Q: What is the target?

A: It is a DUF4347 domain-containing protein from Microbacteriaceae, possibly just one domain of it. The binder is a nanobody.

Q: Here is the target sequence: MSIKPVMRELRQAVLDGMRHTDLKLSQLTTNLDNHLDSIVRAVRDVDTFDADSVSDATARGWLGDIIARRGRRTDAGWHFLPKRDRDAAAHVPEYPGEYVLDLHGSPQQVQGGDGTMMDASTFADVVRRRTDWDGQTPIRLFSCDTGADPNGFAQQLSNDLGVDVTAPTTPVWSQPNGAPFVTDLDPVTGAPVWPPSGTWVHFSPQNGGRP

And the starting nanobody: QVQLQESGGGLVAAGGSLRLSCAASGNILIGYVVGWYRQAPGKERELVASINFLDNTDYADSVKGRFTISRDNAKNTVYLAMASLKPEDTAVYYCAAERLTPYSFGYLTADNIDYWGQGTQVTVSS

The two are predicted to dock like this:
């Protein structure tokens, strides 16, 4: 059975939904969770018929943003990295007994794969709704600086999710066939400070921060 | 600024060995991934091997077990020892360096290369 007519109908429904309110986009996002891989493959496979209105560049950009915001499963947990960082995401090590969340970070916020900045409460909702995290497994943040402020992102995330969170006080540096390391960036050279100056910090929920 | 100069290329019989050198004019001792790309006639450049300042290495599947990348901090030089050479290893070999950044892992990818050498020809005769 040809998928081109089905994909054309789906693309048109998406475009019609986008002409309404942001509410229609939100509803479509929920439906896409069930069909994401199939839709991405089908969109790539209809290149000979992309000249119709369903192949509108705005609609393609919109689908790309949804997919990037969704993130992707890894062997260690989940990543929310843009396309250019996907090879690095594939090499994030497993940590027994921990669920690894891999994304760009700062002391107070994290950045999704689409560039959206999120505080801890917003990211907690993303973790609950958009990943396969079980609600119980402690989290390791592969996310630069998210443990640098003792009352910052990692502590707030621990409170919001109700689990222990381990996070770095400095940037996290990865390498293909070796352990990651945590250290400051030399402000003059841009190189990692050596020997390492960072640590992984363990945060626990405060005052009934259980889910 | 970093400048990379390759040497050690040449003509060699199949089954033979060569050692390529990449001398850097600037300090690559900390915070860089350095390695080798090659480009055969009519083909795209492909990553051959990489090494970072902690001596963590990576290799293309086609060269694993035959090629060894290493570095000498005192000489600011990266080496590619090539053994059991085959005619399909014939290419121009380019030294490349990428600065390691904390926001993207430094995996010597073509789009992220900060410095390229001029290249050195390796020809493996059958």
């Amino acid at each position: 059975m040809s998928i081109k007519p089905v994909m054309r109908e789906l693309r048109q429904a998406v475009l019609d939904g986008m002409r309404h309110t942001d509410l229609k986009l939100s509803q479509l996002t929920t439906n896409l969770d069930n069909h994401l891989d199939s839709i991405v493959r089908a969109v790539r496979d209809v290149d000979t018929f992309d000249a119709d209105s369903v192949s509108d560049a705005t609609a393609r950009g919109w689908l790309g943003d949804i997919i990037a915001r969704r993130g992707r499963r890894t062997d260690a947990g989940w990543h929310f990295l843009p396309k250019r960082d996907r090879d690095a995401a594939a090499h994030v090590p497993e940590y027994p007994g921990e669920y690894v969340l891999d994304l760009h970070g700062s002391p107070q916020q994290v950045q999704g794969g689409d560039g959206t900045m999120m505080d801890a409460s917003t990211f907690a909702d993303v973790v609950r709704r958009r990943t396969d995290w079980d609600g119980q497994t402690p989290i390791r943040l592969f996310s630069c600086d998210t443990g640098a402020d003792p009352n910052g992102f990692a502590q707030q995330l621990s409170n919001d999710l109700g689990v222990d969170v381990t996070a770095p006080t400095t940037p996290v540096w990865s390498q293909p066939n070796g352990a990651p390391f945590v250290t400051d960036l030399d402000p003059v050279t841009g190189a990692p400070v050596w020997p390492p100056s960072g640590t992984w910090v363990h945060f626990s929920p405060q005052n009934g921060g259980r889910p | 600024q970093v400048q990379l100069q390759e040497s050690g290329g040449g003509l060699v019989a199949a089954g033979g060995s060569l050692r390529l050198s990449c001398a850097a004019s600037g300090n690559i001792l900390i915070g860089y991934v350095v390695g080798w790309y090659r480009q055969a006639p009519g083909k795209e450049r492909e990553l051959v091997a990489s090494i970072n300042f902690l001596d963590n290495t990576d290799y293309a599947d086609s060269v694993k077990g035959r090629f060894t990348i290493s570095r000498d901090n005192a000489k600011n030089t990266v080496y590619l020892a090539m053994a059991s050479l085959k005619p399909e290893d014939t290419a121009v070999y380019y030294c490349a360096a990428e600065r390691l950044t904390p926001y993207s892992f430094g995996y010597l990818t073509a789009d992220n290369i900060d410095y390229w050498g001029q290249g050195t020809q390796v020809t493996v005769s059958s």

Where do they meet?

A: The site centres on target residues Pro171 to Asn177, flanked by Phe181, Pro192 and Trp194 and by a helix carrying Ala88 and His91. The nanobody engages it through its CDR2 and CDR3 loops. All structures and binding effects here are computed, not measured.

Q: What does Leu100→Tyr in CDR3 do?

A: It is predicted to be beneficial and becomes the current lead. Leucine rests against target Trp173, whereas tyrosine reaches Ala191 and Pro192. The pose shifts, and binder Tyr103 gains a hydrogen bond to target Asp102 while binder Asn52 loses one to Gln175, so the benefit may extend beyond the new ring.

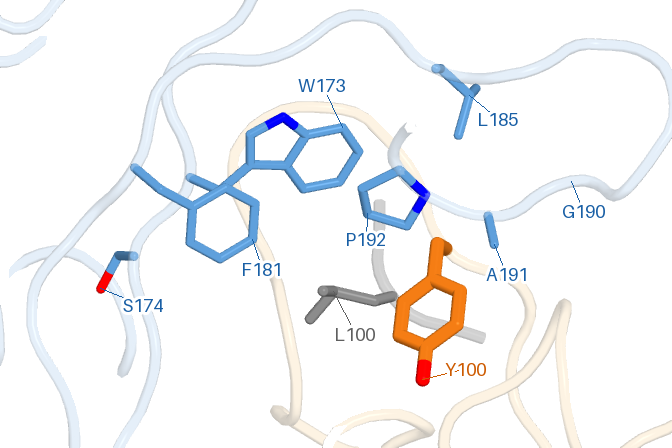
Leu100→Tyr, with the old side chain gray, the new one orange, and target residues including Trp173, Ala191 and Pro192 blue. Only one of the repeated predictions is pictured each time, with dashes for its possible hydrogen bonds; only those that persist from model to model count as bonds in the text.

Q: And Pro102→Ala, in the same loop?

A: Binding is less likely, by the model. Proline sits against target Pro171 and Trp173, which alanine only grazes. Binder Tyr103 also loses its backbone hydrogen bond with target Val172, suggesting that proline's rigid ring positions its neighbour.

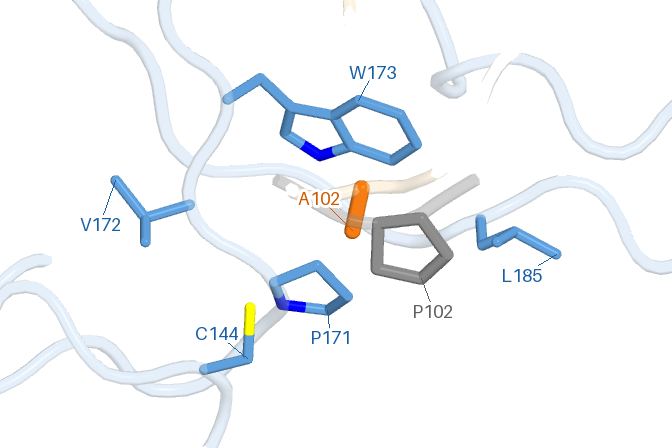
Pro102→Ala beside target Pro171, Val172 and Trp173.

Q: How does Tyr100→Ile fare?

A: It is predicted to be deleterious. Like the original leucine, isoleucine contacts target Trp173 instead of Ala191 and Pro192. This branched side chain probably lacks the reach.

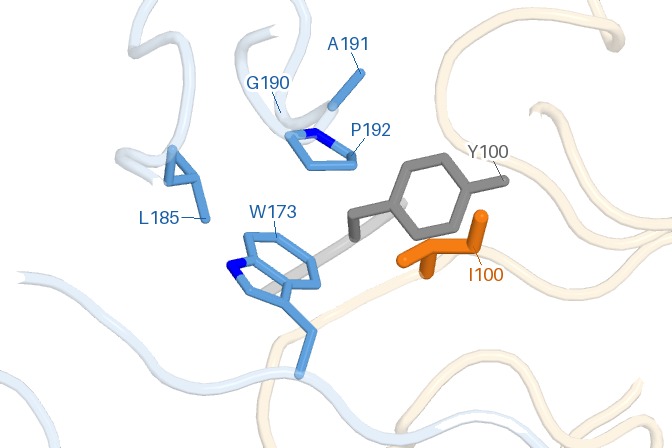
Tyr100→Ile with target Trp173, Ala191 and Pro192.

Q: What about Tyr100→Met?

A: This design is also less likely to bind, by the model. Methionine lies against target Trp173 and Phe181 but gives up Ala191 and Pro192, so hydrophobicity alone seems insufficient.

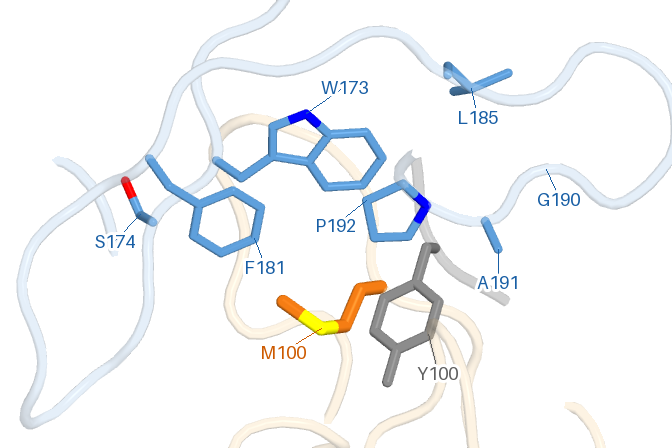
Tyr100→Met among target Trp173, Phe181, Ala191 and Pro192.

Q: What happens with Tyr103→Leu in CDR3?

A: The prediction is deleterious. Tyrosine touches target Leu81, Asp85, Ala88, Asp102, His104 and Phe142, and hydrogen-bonds to Asp102 and the Ala89 backbone. Leucine packs only against His104 and Val172. This partly polar pocket appears to suit a large ring bearing a hydroxyl.

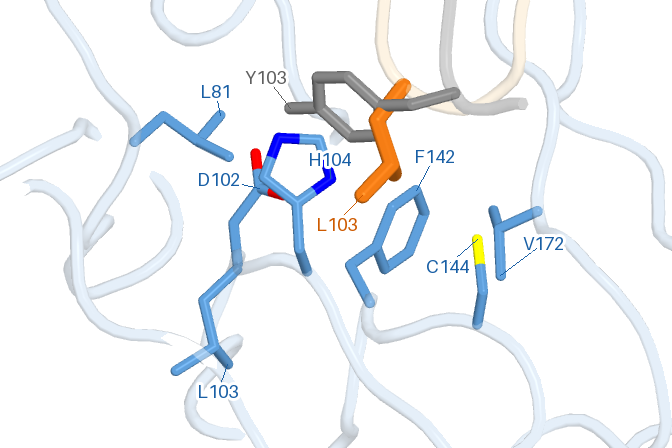
Tyr103→Leu with target Leu81, Asp102, His104 and Phe142.

Q: And Leu54→Phe, over in CDR2?

A: By the model, it makes binding less likely. Leucine contacts target Trp194, and phenylalanine adds Phe181 and Pro192. However, binder Phe53 loses its own contact with Pro192, so the adjacent rings may compete for one surface.

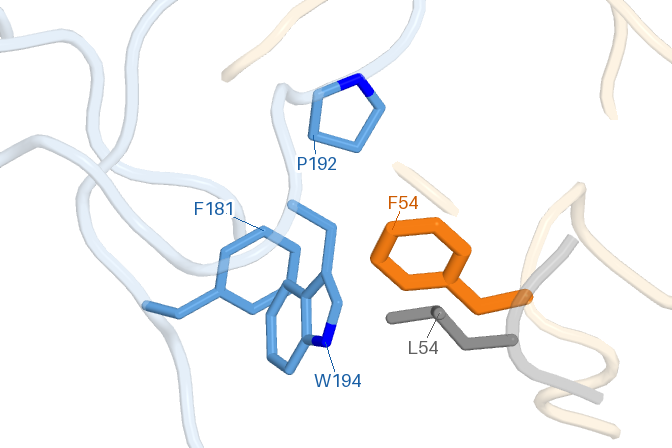
Leu54→Phe near target Phe181, Pro192 and Trp194.

Q: What comes of Tyr107→Leu in CDR3?

A: It is predicted to be neutral, so the current lead stays. Tyrosine spans the target helix and Ser174 to Pro176, hydrogen-bonding to both. Leucine keeps only Ala88 and His91. The pose shifts, bringing binder Phe53 and Leu54 onto target Phe181, which may compensate.

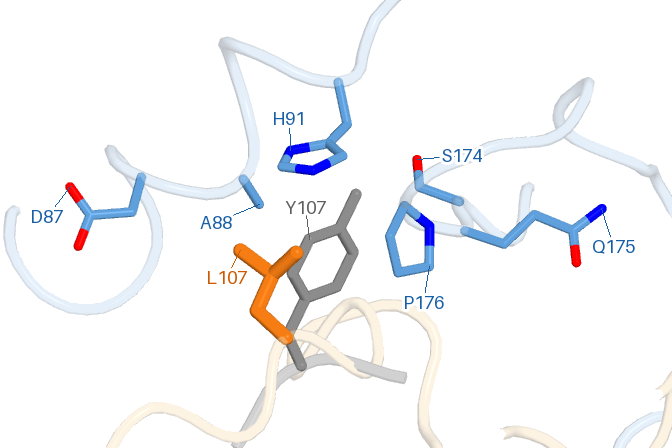
Tyr107→Leu with target Ala88, His91, Ser174 and Pro176.

Q: How about Pro102→Gly?

A: The mutation is predicted to be deleterious. Glycine loses target Pro171 and scarcely brushes Trp173. As with alanine, the backbone bond between binder Tyr103 and target Val172 disappears, consistent with a looser loop.

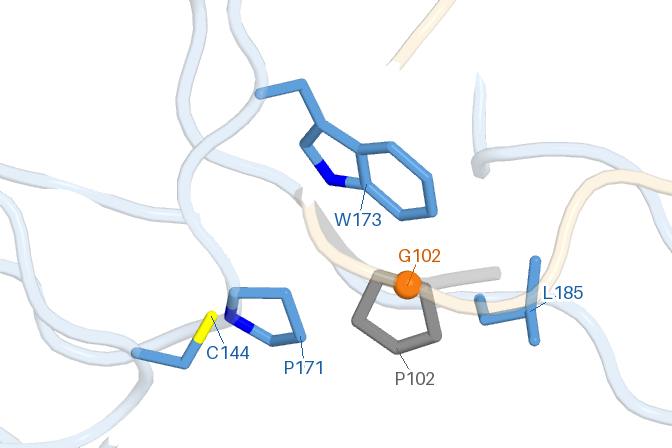
Pro102→Gly beside target Pro171 and Trp173.

Q: And Pro102→Leu?

A: The model rates it less likely to bind. Leucine retains target Pro171 but not Trp173, and binder Tyr100 and Tyr103 each lose some packing. Proline's shape seems to matter more than bulk.

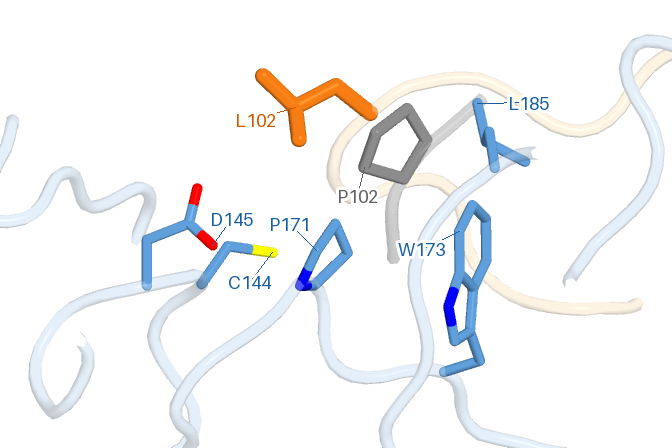
Pro102→Leu near target Pro171, Trp173 and Leu185.

Q: What does Tyr100→His give?

A: A deleterious effect is predicted. Histidine hydrogen-bonds to the target's Gly190 backbone but leaves Ala191 and Pro192, while binder Tyr103 loses backbone bonds with target Val172 and Ser174. The smaller, more polar ring apparently cannot replace tyrosine's packing.

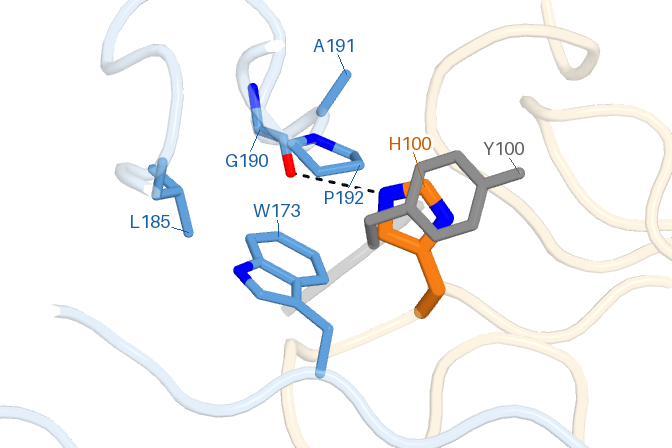
Tyr100→His with target Gly190, Ala191 and Pro192.

Q: What about Tyr107→Phe?

A: This round is predicted to be neutral, and tyrosine stays. Phenylalanine covers the same surface without the hydrogen bonds to target His91, Ser174 and Gln175. Those bonds seem to add little, perhaps because water is an equally good partner.

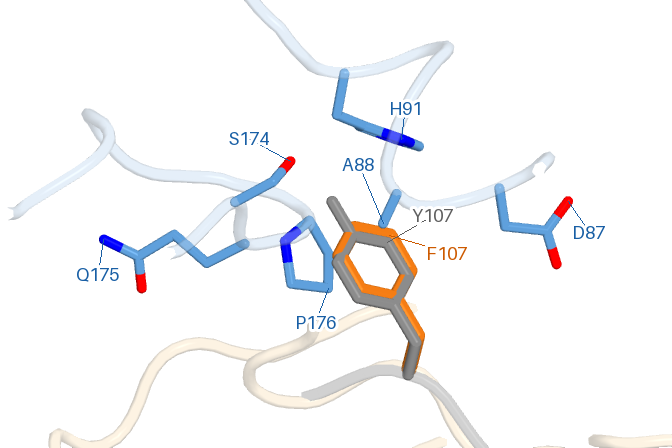
Tyr107→Phe beside target His91, Ser174 and Gln175.

Q: And Tyr107→Gly?

A: Binding becomes less likely, by the model. Glycine makes no lasting contact where tyrosine bridges target Ala88, His91 and Pro176, and binder Tyr103 loses its bond to target Asp102. Some bulk appears necessary here.

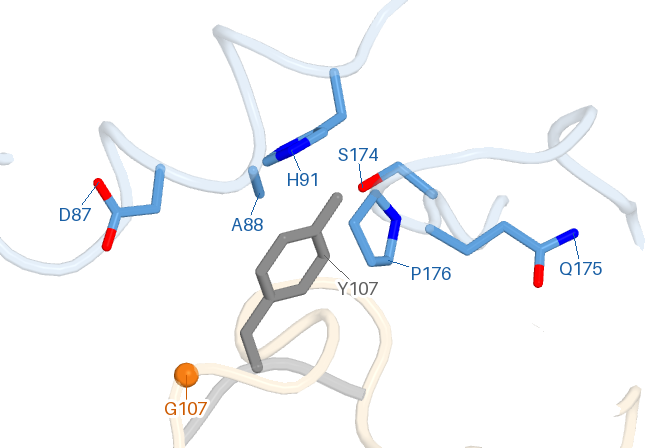
Tyr107→Gly with target Ala88, His91 and Pro176.

Q: How does Ser104→Gly in CDR3 turn out?

A: It is predicted to be deleterious. Both residues only skim the target, so their own contacts explain little. Binder Tyr103 loses its backbone bonds with target Val172 and Ser174, possibly because glycine makes the loop more flexible.

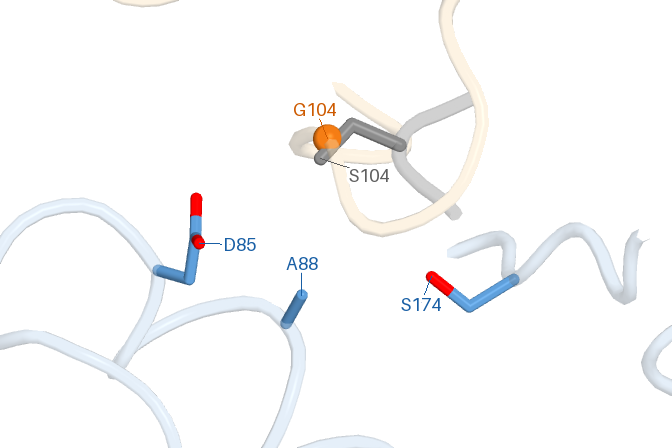
Ser104→Gly near target Asp85, Ala88 and Ser174.

Q: And Ser104→Phe?

A: This design is more likely to bind, by the model, and becomes the current lead, keeping Tyr100. Where serine hardly reaches the target, the ring settles against its Asp85, Ala88 and His104, probably filling unused space. Binder Tyr103 gives up Asp85, while binder Pro102 gains target Leu185.

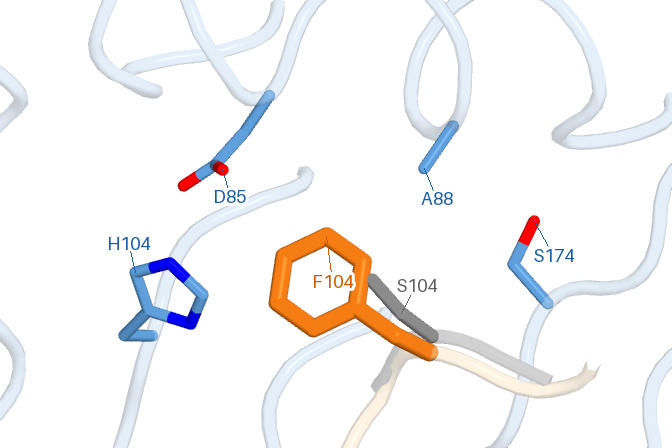
Ser104→Phe with target Asp85, Ala88 and His104.

Q: What does Tyr107→Asn do on that background?

A: It is predicted to be strongly deleterious. Asparagine holds none of tyrosine's contacts, and binder Phe104 takes up target His91, Ser174 and Pro176. In CDR2, Asn56 and Asp58 lose their hydrogen bonds to target Asn177. A small polar residue here seems to unsettle the wider interface.

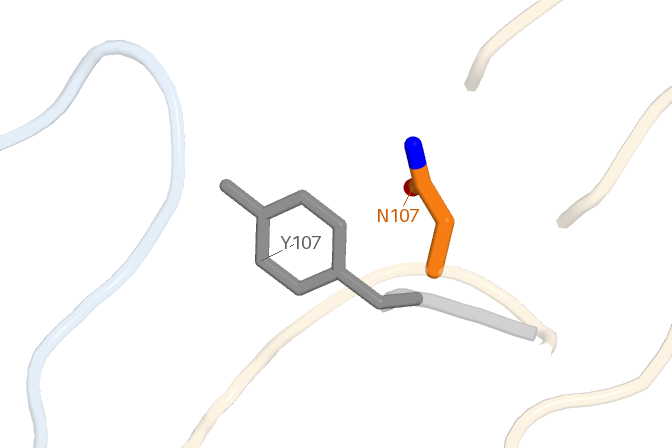
Tyr107→Asn, with the old binder laid onto the new pose and no target residue near enough to draw.

Q: What about Phe105→Ala in CDR3?

A: The mutation is predicted to be beneficial and joins Tyr100 and Phe104 in the current lead. Alanine gives up target Gln175 and Pro192 but keeps Trp173, Phe181 and the backbone bond with Ser174. Binder Phe53 and Leu54 now reach target Phe181, and binder Tyr100 trades Ala191 for Trp173. Removing the ring may let these neighbours settle closer.

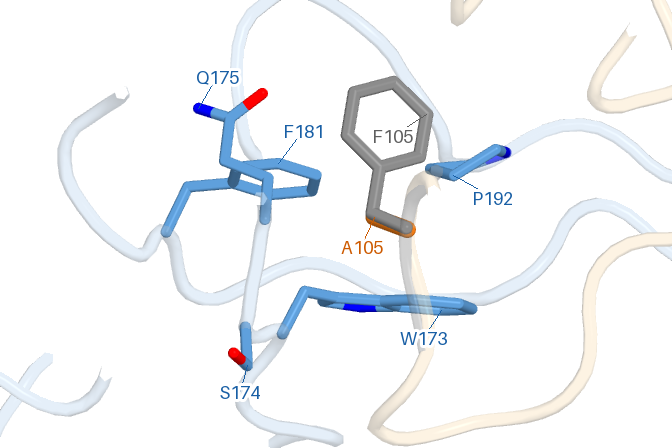
Phe105→Ala among target Trp173, Ser174, Phe181 and Pro192.

Q: How does Tyr107→Trp compare?

A: It is about equally likely to bind, by the model, and is not kept. Tryptophan covers much the same surface and still hydrogen-bonds to target Ser174. It adds target Asp87, but binder Phe104 loses Ala88, so the changes may cancel.

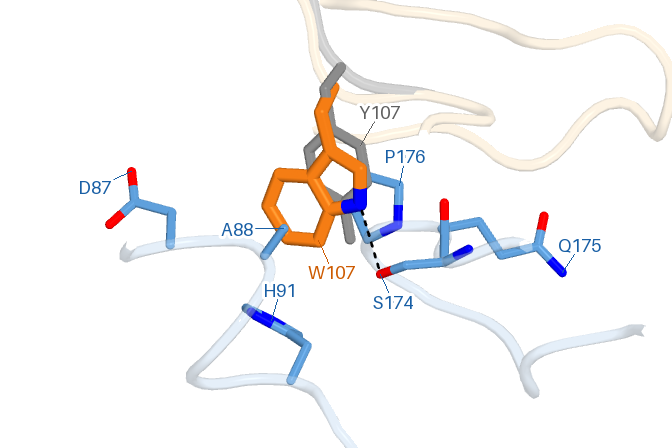
Tyr107→Trp with target Asp87, Ala88, His91 and Ser174.

Q: And Thr57→Gln in CDR2?

A: The prediction is neutral, and threonine stays. Either residue bonds to target Asn177 through its own backbone, which probably explains why the side chain matters little.

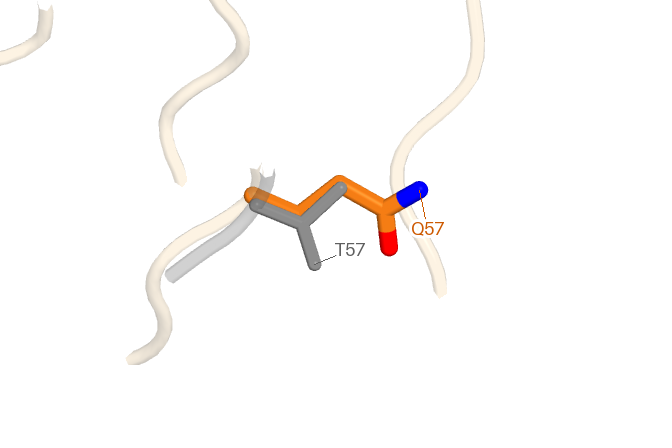
Thr57→Gln, with no target residue near enough to draw.

Q: Which design is best overall?

A: Leu100→Tyr + Ser104→Phe + Phe105→Ala. By the model, it is far more likely to bind than the starting nanobody, and its interface is predicted with confidence.

Its sequence is: QVQLQESGGGLVAAGGSLRLSCAASGNILIGYVVGWYRQAPGKERELVASINFLDNTDYADSVKGRFTISRDNAKNTVYLAMASLKPEDTAVYYCAAERYTPYFAGYLTADNIDYWGQGTQVTVSS

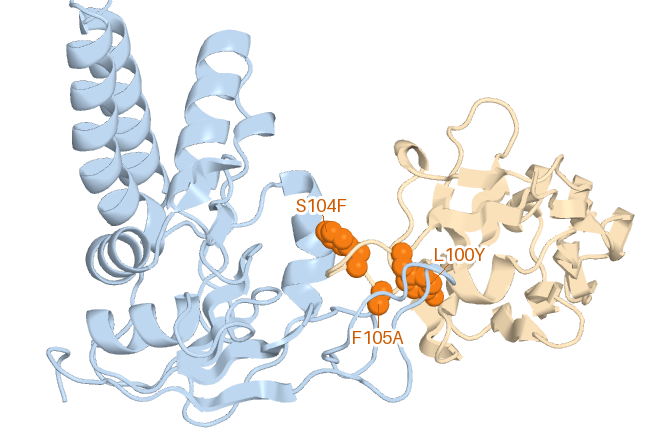
The final complex, with the target pale blue, the binder pale orange and the mutated side chains as orange spheres.

Q: So what does this target want from a binder?

A: The predictions favor a CDR3 whose backbone pairs with target Ser174 while its rings fill the surrounding surface. Binder Tyr100 reaches target Pro192, Pro102 sits against target Pro171, Tyr103 occupies the pocket at target Asp102 and Phe142, and Phe104 meets the helix. Binder position 105 does better with small alanine than with phenylalanine. Position 107 needs hydrophobic bulk, with leucine, phenylalanine and tryptophan each comparable to tyrosine.

In CDR2, Phe53 and Leu54 cover target Phe181 and Trp194, while binder Asn52, Asn56, Thr57 and Asp58 supply hydrogen bonds to target Gln175 or Asn177.

The predictions argue against replacing binder Tyr100, Pro102 or Tyr103, and against glycine at 104, glycine or asparagine at 107, and phenylalanine at 54. Added bulk seems to help where it reaches free surface without crowding a neighbour.